The target is a peptidase S24/S26A/S26B/S26C domain-containing protein from Alicyclobacillus.

Its sequence: MDHVHIPTFGIVPSLEVASLEASENAPDLVVKSYAPYRRFAVQIGDDGLDTFGLLEGDYAVFREQRWPNNECQVCLVTLGDEVTMRVIERIDNPEVLLRVSGEKVPTLELAPTDFSIIGVLDGVIRKEFVVLRQPEKLETDWGC

Our starting minibinder: GPLTPKEKMFLQLLEIFLKEDKEKRKGMSPEEVVAEFMREFGFDQNDEEFIKLGIEYYRKFFAQ

Folding the sequences together gives this model.
Amino acid sequence: MDHVHIPTFGIVPSLEVASLEASENAPDLVVKSYAPYRRFAVQIGDDGLDTFGLLEGDYAVFREQRWPNNECQVCLVTLGDEVTMRVIERIDNPEVLLRVSGEKVPTLELAPTDFSIIGVLDGVIRKEFVVLRQPEKLETDWGC
Amino acid sequence: GPLTPKEKMFLQLLEIFLKEDKEKRKGMSPEEVVAEFMREFGFDQNDEEFIKLGIEYYRKFFAQ
């Protein structure tokens, strides 16, 4: 039985944008998993993707992948220097659609050169089941 | 024949990848560059038609 440590990068909303946290001391999620893929997590900042199972306060786990494999996958996207979460549709078209649940914010139609994807949703973990731990800090040594 | 929509998107994304940091790819074969692209963008790395398409594009426009 293995525990996987997944780094977190702060709180990301979908009804607006945020700056992604790059903190050396940001905590890790500790999860039982057999999936040793590179992953990271953010805390879900609002209800903008609630119909896709993303509820405020829970943790969205993204795999490091720069384009979705299938229609209607939730992705962590950058718009300039800011991040948000969007459902990506029409992924084989010259321009794709970026939307949230319902019509809570306007759907964007963008070319791949107008934004970036830094993660594709791999799972959601309920906040009640999350253990946050500070990463091991490499200072001097602990046994030398 | 003409490229399918998926092939056009593949090449669009490959072009974005290739323009990012040429120094990271120094010394890599075309096959290695395309494989890394396909891995990062989630394309099936066993798709021989896309592999061939990517290598042809890279050699024609970006390889030095």

Every structure and every change in binding you will meet here comes from computation, not from measurement.

We begin with M9V, F41Y and G42D. The binder's Met9 rests against the target's Trp67, Pro94 and Pro112, its Phe41 lies against Arg66 and Trp67, and the backbone of its Gly42 hydrogen bonds to Asn69. With these mutations, predicted affinity falls sharply. No reliable bound structure emerges, and we cannot say which mutation is responsible.

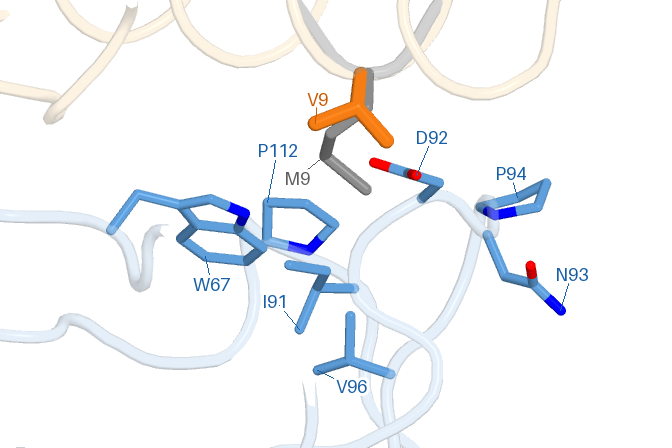
M9V near the target's Trp67, Pro94 and Pro112, with the old side chain gray, the new one orange and target residues blue. Only one of the repeated predictions is pictured each time, with dashes for its possible hydrogen bonds; the text counts only contacts that most of the models share.

Back on the starting design, we change Met9 alone, with M9W. Following this mutation, the modelled complex shows badly impaired binding. The tryptophan keeps the target's Trp67 and Pro112 and reaches Pro68, Val96 and Phe115, but leaves Pro94, while the binder's Lys6 comes off the target's Asp92. The rigid ring probably fits only by disturbing how the first helix sits.

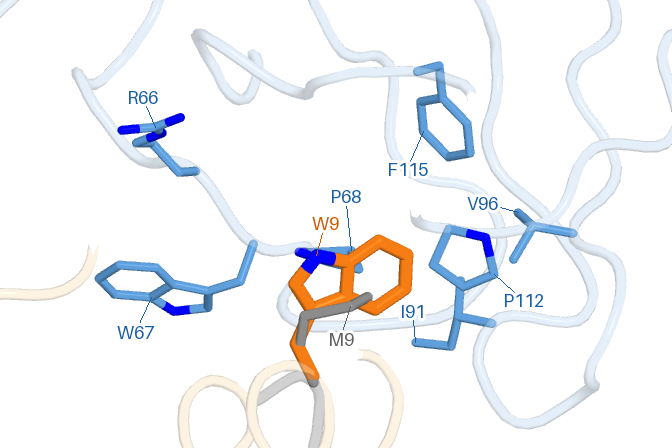
M9W among the target's Trp67, Pro68, Val96, Pro112 and Phe115.

Next come M9K, L13F and E40M. Like Met9, the binder's Leu13 touches the target's Trp67 and Pro112. Its Glu40 holds the target's Arg66 by a salt bridge and a hydrogen bond between backbones. Here the mutations lower predicted binding. Lys9 gains a salt bridge to Asp92 and a hydrogen bond to the Ile91 backbone, and Phe13 keeps leucine's partners. But Met40 cannot make the salt bridge, the binder shifts, and its Ile16 leaves the target's Pro112 and Thr113. Those losses may outweigh the gains.

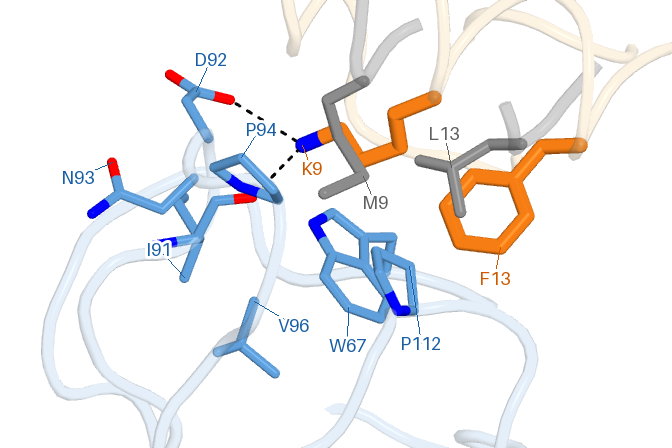
M9K and L13F beside the target's Trp67, Ile91, Asp92 and Pro112.

Now E40R, by itself, reverses the charge of the glutamate paired with the target's Arg66. With it in place, the binder is expected to bind far worse. The model finds no convincing placement, presumably because two positive charges now meet where there was attraction.

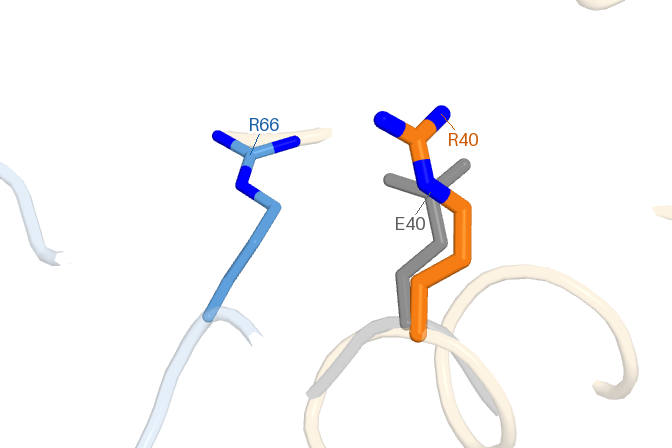
E40R next to the target's Arg66.

On the same helix, we try R39L and F41Q. The binder's Arg39 has no stable partner, whereas Phe41 lies against the target's Arg66 and Trp67. Relative to the working design, the pair makes the predicted interaction much weaker, leaving no dependable complex. Exchanging an aromatic face for a polar amide is the likelier cause, though this round does not isolate it.

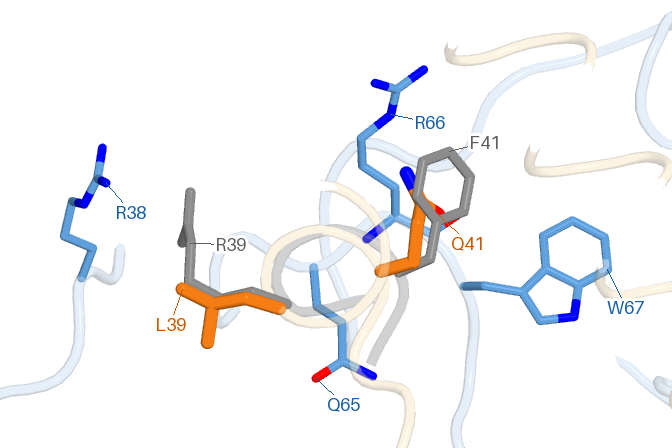
F41Q and R39L with the target's Arg38, Arg66 and Trp67.

L13V and E40S shorten the leucine on the target's Trp67 and Pro112 and the glutamate on its Arg66. With both, computed affinity drops steeply. We have no trustworthy structure to inspect, but valine has less reach and serine has no charge, so either could contribute.

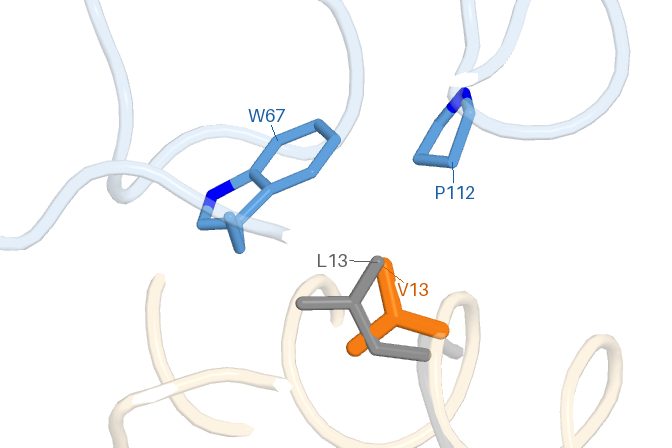
L13V near the target's Trp67 and Pro112.

This round combines Q12F, at a glutamine resting on the target's Pro112, with E40R at the salt bridge. Following these mutations, predicted binding is severely impaired. The binder again finds no definite position. E40R does that alone, so we learn little about phenylalanine at position 12.

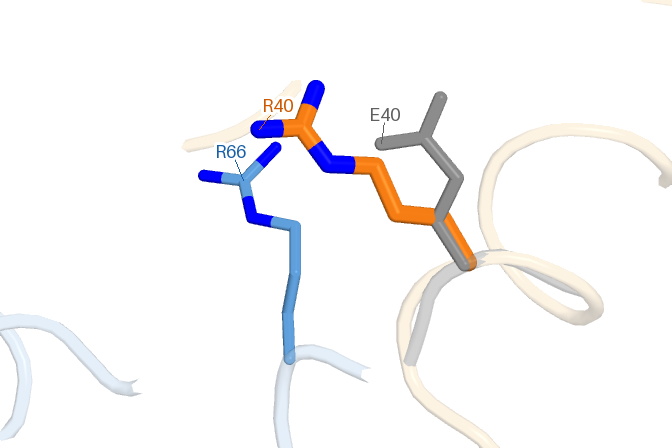
E40R and the target's Arg66.

M9R takes us back to the methionine against the target's Trp67, Pro94 and Pro112. Here the mutation raises predicted binding, and it enters the working design. Arg9 keeps Trp67 and Pro112, lies against Asp92, and hydrogen bonds to the backbones of Ile91 and Asn93. The Pro94 contact goes, as does the one between the binder's Leu13 and Pro112. Arginine seems to suit both parts of this site: its flexible stem covers the rings, while its tip donates hydrogen bonds to the target's loop.

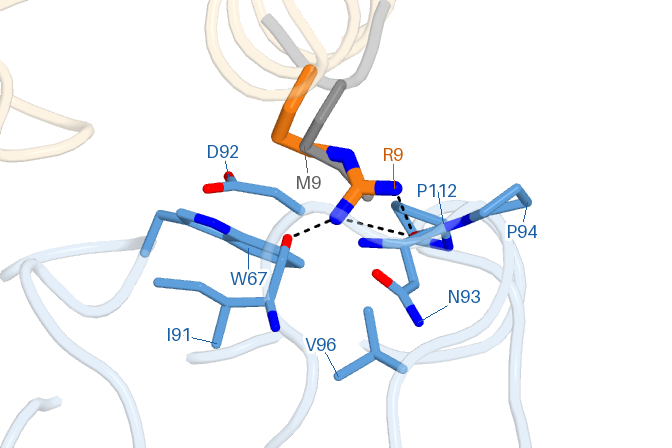
M9R with the target's Trp67, Ile91, Asp92, Asn93 and Pro112.

With Arg9 carried forward, we make E40D and F41L, changing the salt bridge to the target's Arg66 and the ring against Arg66 and Trp67. With these in place, the binder is predicted to bind far worse. No credible complex appears. Both mutations keep the general chemistry, which suggests that length and shape also matter here.

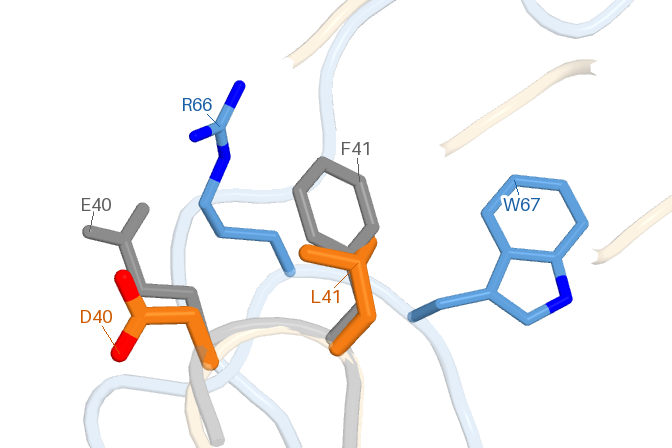
F41L and E40D beside the target's Arg66 and Trp67.

Then we have P5S, K6A and E20D. The binder's Pro5 grazes the target's Asp92, Lys6 rests on it, and Glu20 makes another salt bridge to Arg66. Relative to the working design, the modelled interaction is weaker. Ser5 now sits against Asp92, Ala6 hardly reaches it, and Asp20 keeps the bridge. A backbone hydrogen bond from the binder's Arg39 to the target's Tyr37 also disappears. Removing a positive charge near Asp92 may be costly, but we cannot separate the mutations.

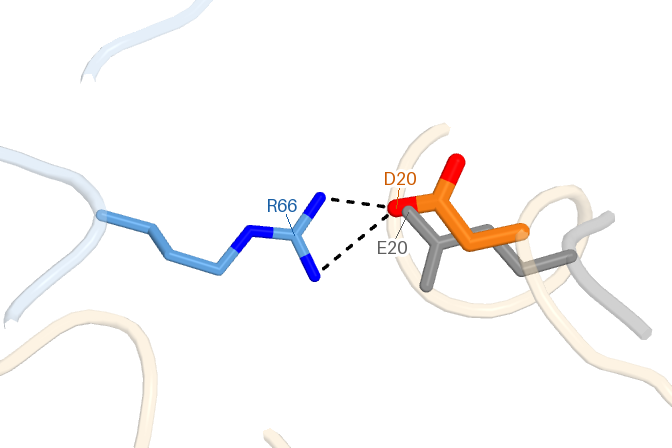
E20D and the target's Arg66.

Q12E puts a charge on the residue lying against the target's Pro112. With it, predicted affinity stays about where it was, and we keep the working design as it is. Glu12 only brushes the proline, so the original contact probably contributes little.

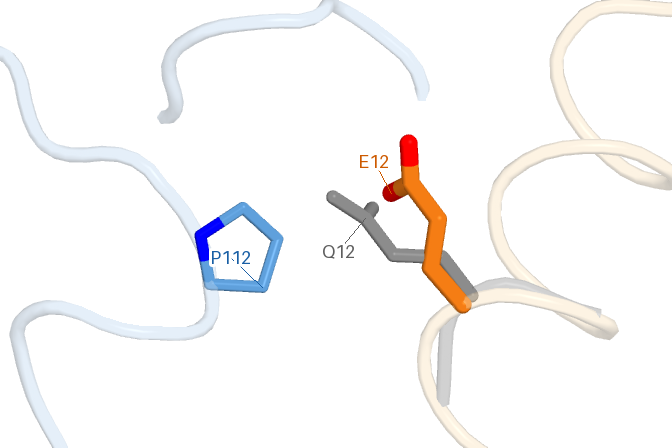
Q12E near the target's Pro112.

We repeat Q12E alongside E7Q and K52E, at two binder positions with no lasting target contact. Following these mutations, the complex shows improved computed binding, and we keep all three. Glu12 again skims the target's Pro112, Gln7 and Glu52 gain no partners, and the Arg39 hydrogen bond to the target's Tyr37 is lost here too. The contacts do not explain the gain. Since Q12E alone is neutral, it presumably involves the other mutations or the combination.

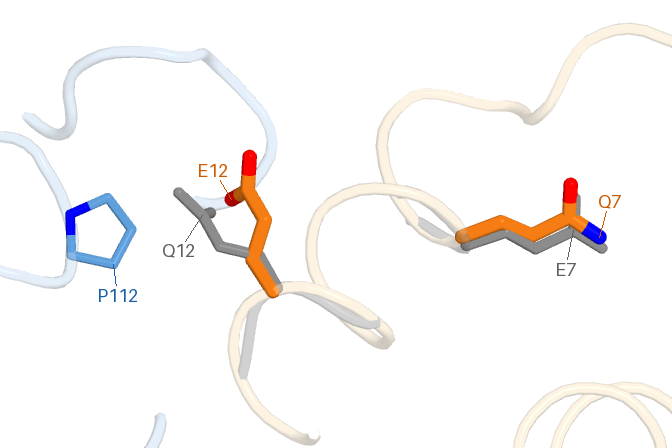
Q12E and E7Q, with the target's Pro112.

From there we try P5G, E12W and G42A. The binder's Pro5 and Glu12 lightly touch the target's Asp92 and Pro112, respectively, and Gly42 bonds through its backbone to Asn69. Here the mutations greatly lower predicted binding, and no clear arrangement emerges. A looser helix start, a bulky ring or a crowded loop could each be responsible.

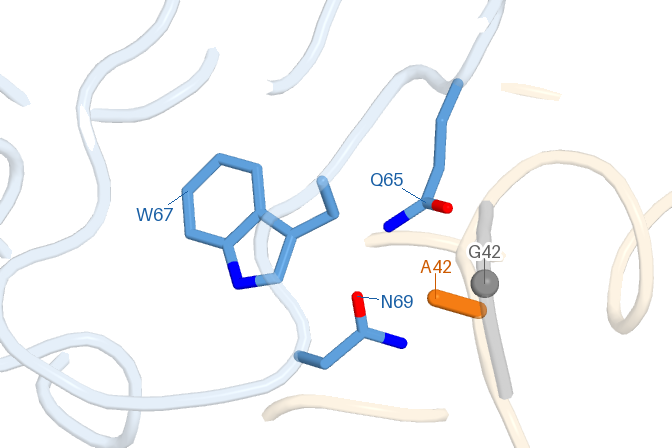
G42A near the target's Gln65, Trp67 and Asn69.

R9Y, E40L and F41W change the binder's arginine bonded to the target's Ile91 and Asn93, its glutamate on Arg66, and its phenylalanine on Arg66 and Trp67. With these in place, the binder is expected to bind much worse. The model cannot settle on a complex, plausibly because added hydrophobic bulk does not replace the lost polar anchors.

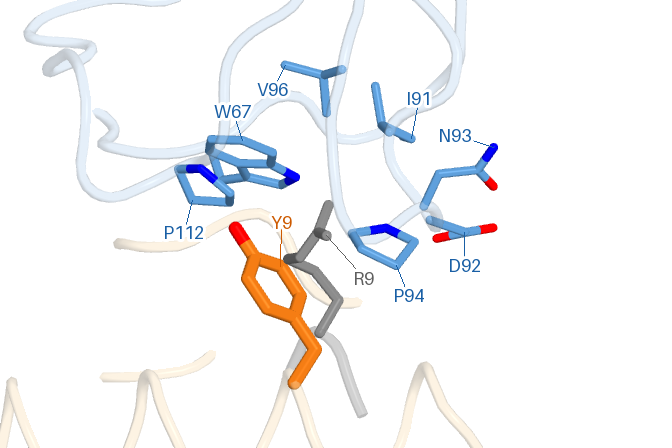
R9Y among the target's Trp67, Ile91, Asp92, Asn93 and Pro112.

Next, P5Q changes the proline at the edge of the target's Asp92, and F41Q the ring against its Arg66 and Trp67. Relative to the working design, the predicted interaction is far weaker, with no reliable structure. Seeing this with F41Q in two different pairings strengthens our suspicion of it, without proving the case.

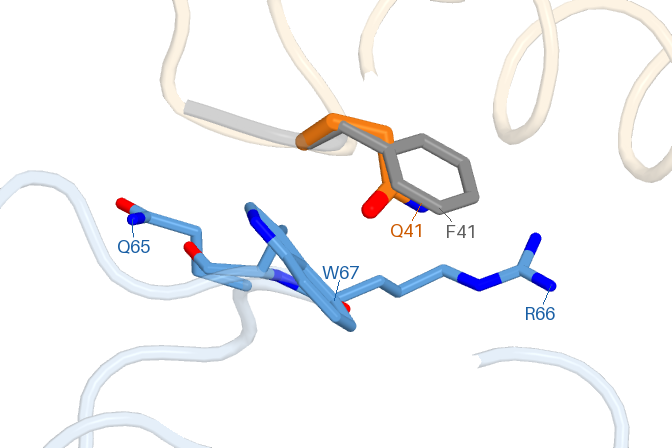
F41Q beside the target's Gln65, Arg66 and Trp67.

K22P and G27K lie in the binder's second helix, where neither original residue makes a steady target contact. With these mutations, predicted affinity rises, and both join the working design. The new residues make no steady contacts either, so any explanation is indirect. Proline can suit the start of a helix, and lysine favors helix more than glycine does, so the fold may be steadier.

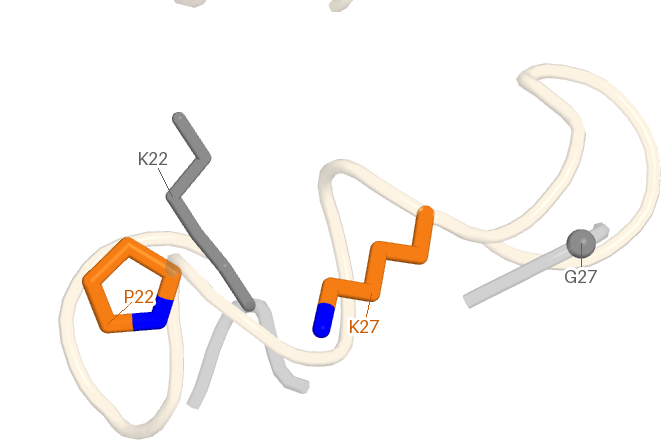
K22P and G27K, with no target residue close enough to draw.

Now F41L alone replaces the ring against the target's Arg66 and Trp67. Following this mutation, modelled binding is impaired. Leu41 touches the same two residues, so the difference probably lies in the quality of the contact: a flat aromatic face suits arginine and tryptophan better than a branched chain does.

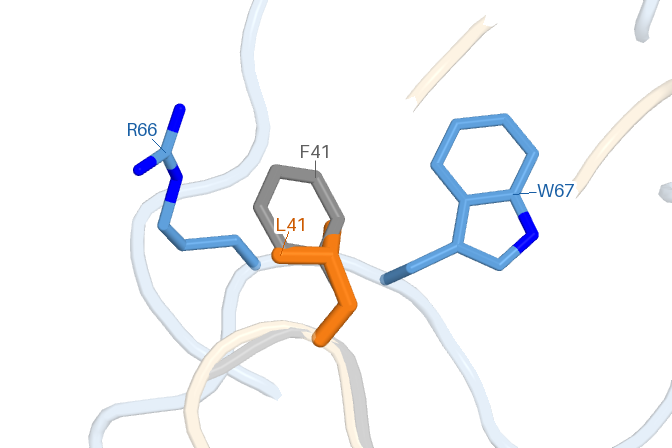
F41L with the target's Arg66 and Trp67.

F17A removes a binder ring that only just reaches the target's Arg66. Here the mutation lowers predicted binding. Ala17 has no stable target contact, and the salt bridge between the binder's Glu40 and Arg66 is lost too. Phe17 may therefore help hold that pair in position.

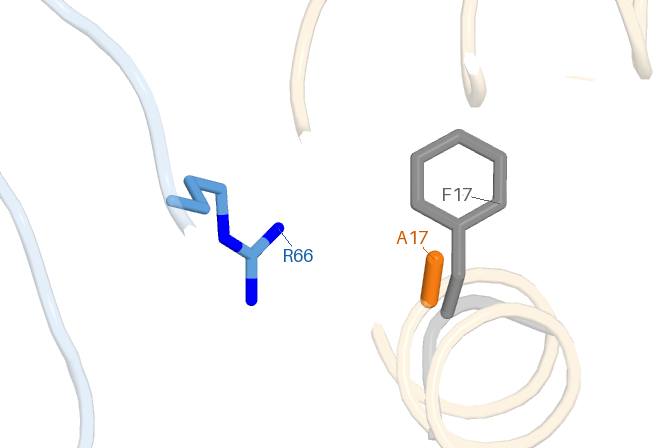
F17A near the target's Arg66.

G42S adds a side chain to the loop glycine whose backbone bonds to the target's Asn69. With it in place, the binder is expected to bind worse. Ser42 touches and hydrogen bonds to the target's Gln65, but the Asn69 bond is gone. Glycine's small size and flexibility probably allow the more useful contact.

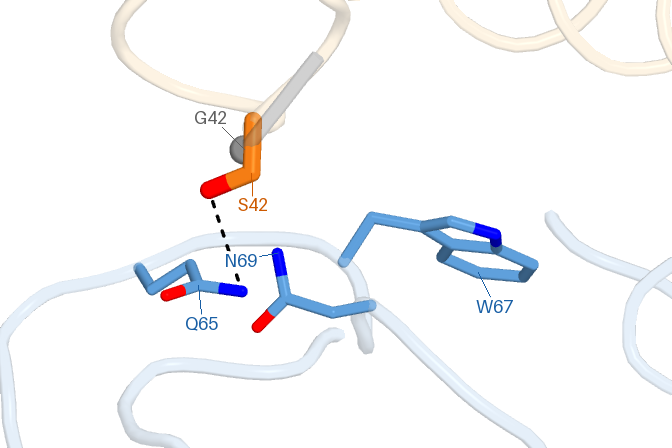
G42S among the target's Gln65, Trp67 and Asn69.

The best design, then, carries E7Q, M9R, Q12E, K22P, G27K and K52E. It is predicted to bind far better than the starting design, with a confidently modelled interface.

Its sequence: GPLTPKQKRFLELLEIFLKEDPEKRKKMSPEEVVAEFMREFGFDQNDEEFIELGIEYYRKFFAQ

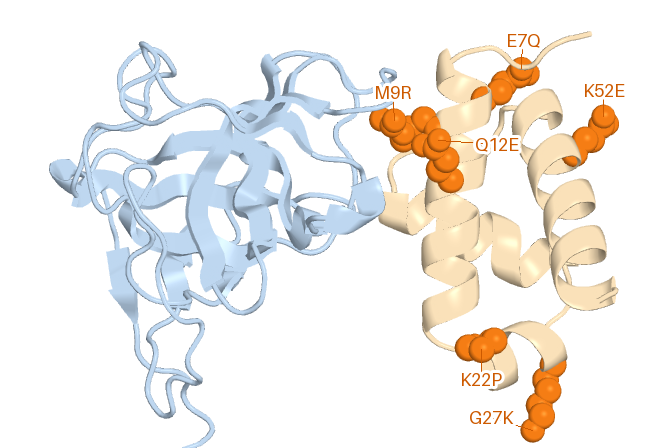
The whole final complex, with the target pale blue, the binder pale orange and side chains that differ from the start as orange spheres.

So what does this target want? The predictions favor a binder built around the target's Arg66 and Trp67. For Arg66, they favor glutamates at binder positions 20 and 40, with Phe17 nearby as likely support. Phenylalanine at 41 covers both target residues, and glycine at 42 keeps the backbone bond to Asn69.

Along the binder's first helix, they favor arginine at 9, spanning Trp67 and Pro112 and bonding to the Ile91 and Asn93 backbones. Hydrophobic Leu13 and Ile16 cover Trp67, Pro112 and Thr113, while Pro5 and Lys6 meet Asp92, though none of these four is tested alone. Position 12 accepts glutamine or glutamate, and mutations away from the interface can also help.

The predictions argue against a positive charge at 40, tryptophan at 9, leucine at 41, alanine at 17 and serine at 42. Mutating Glu40 and Phe41 together looks especially risky, and a new contact is no guarantee of better predicted binding when an existing one is given up for it.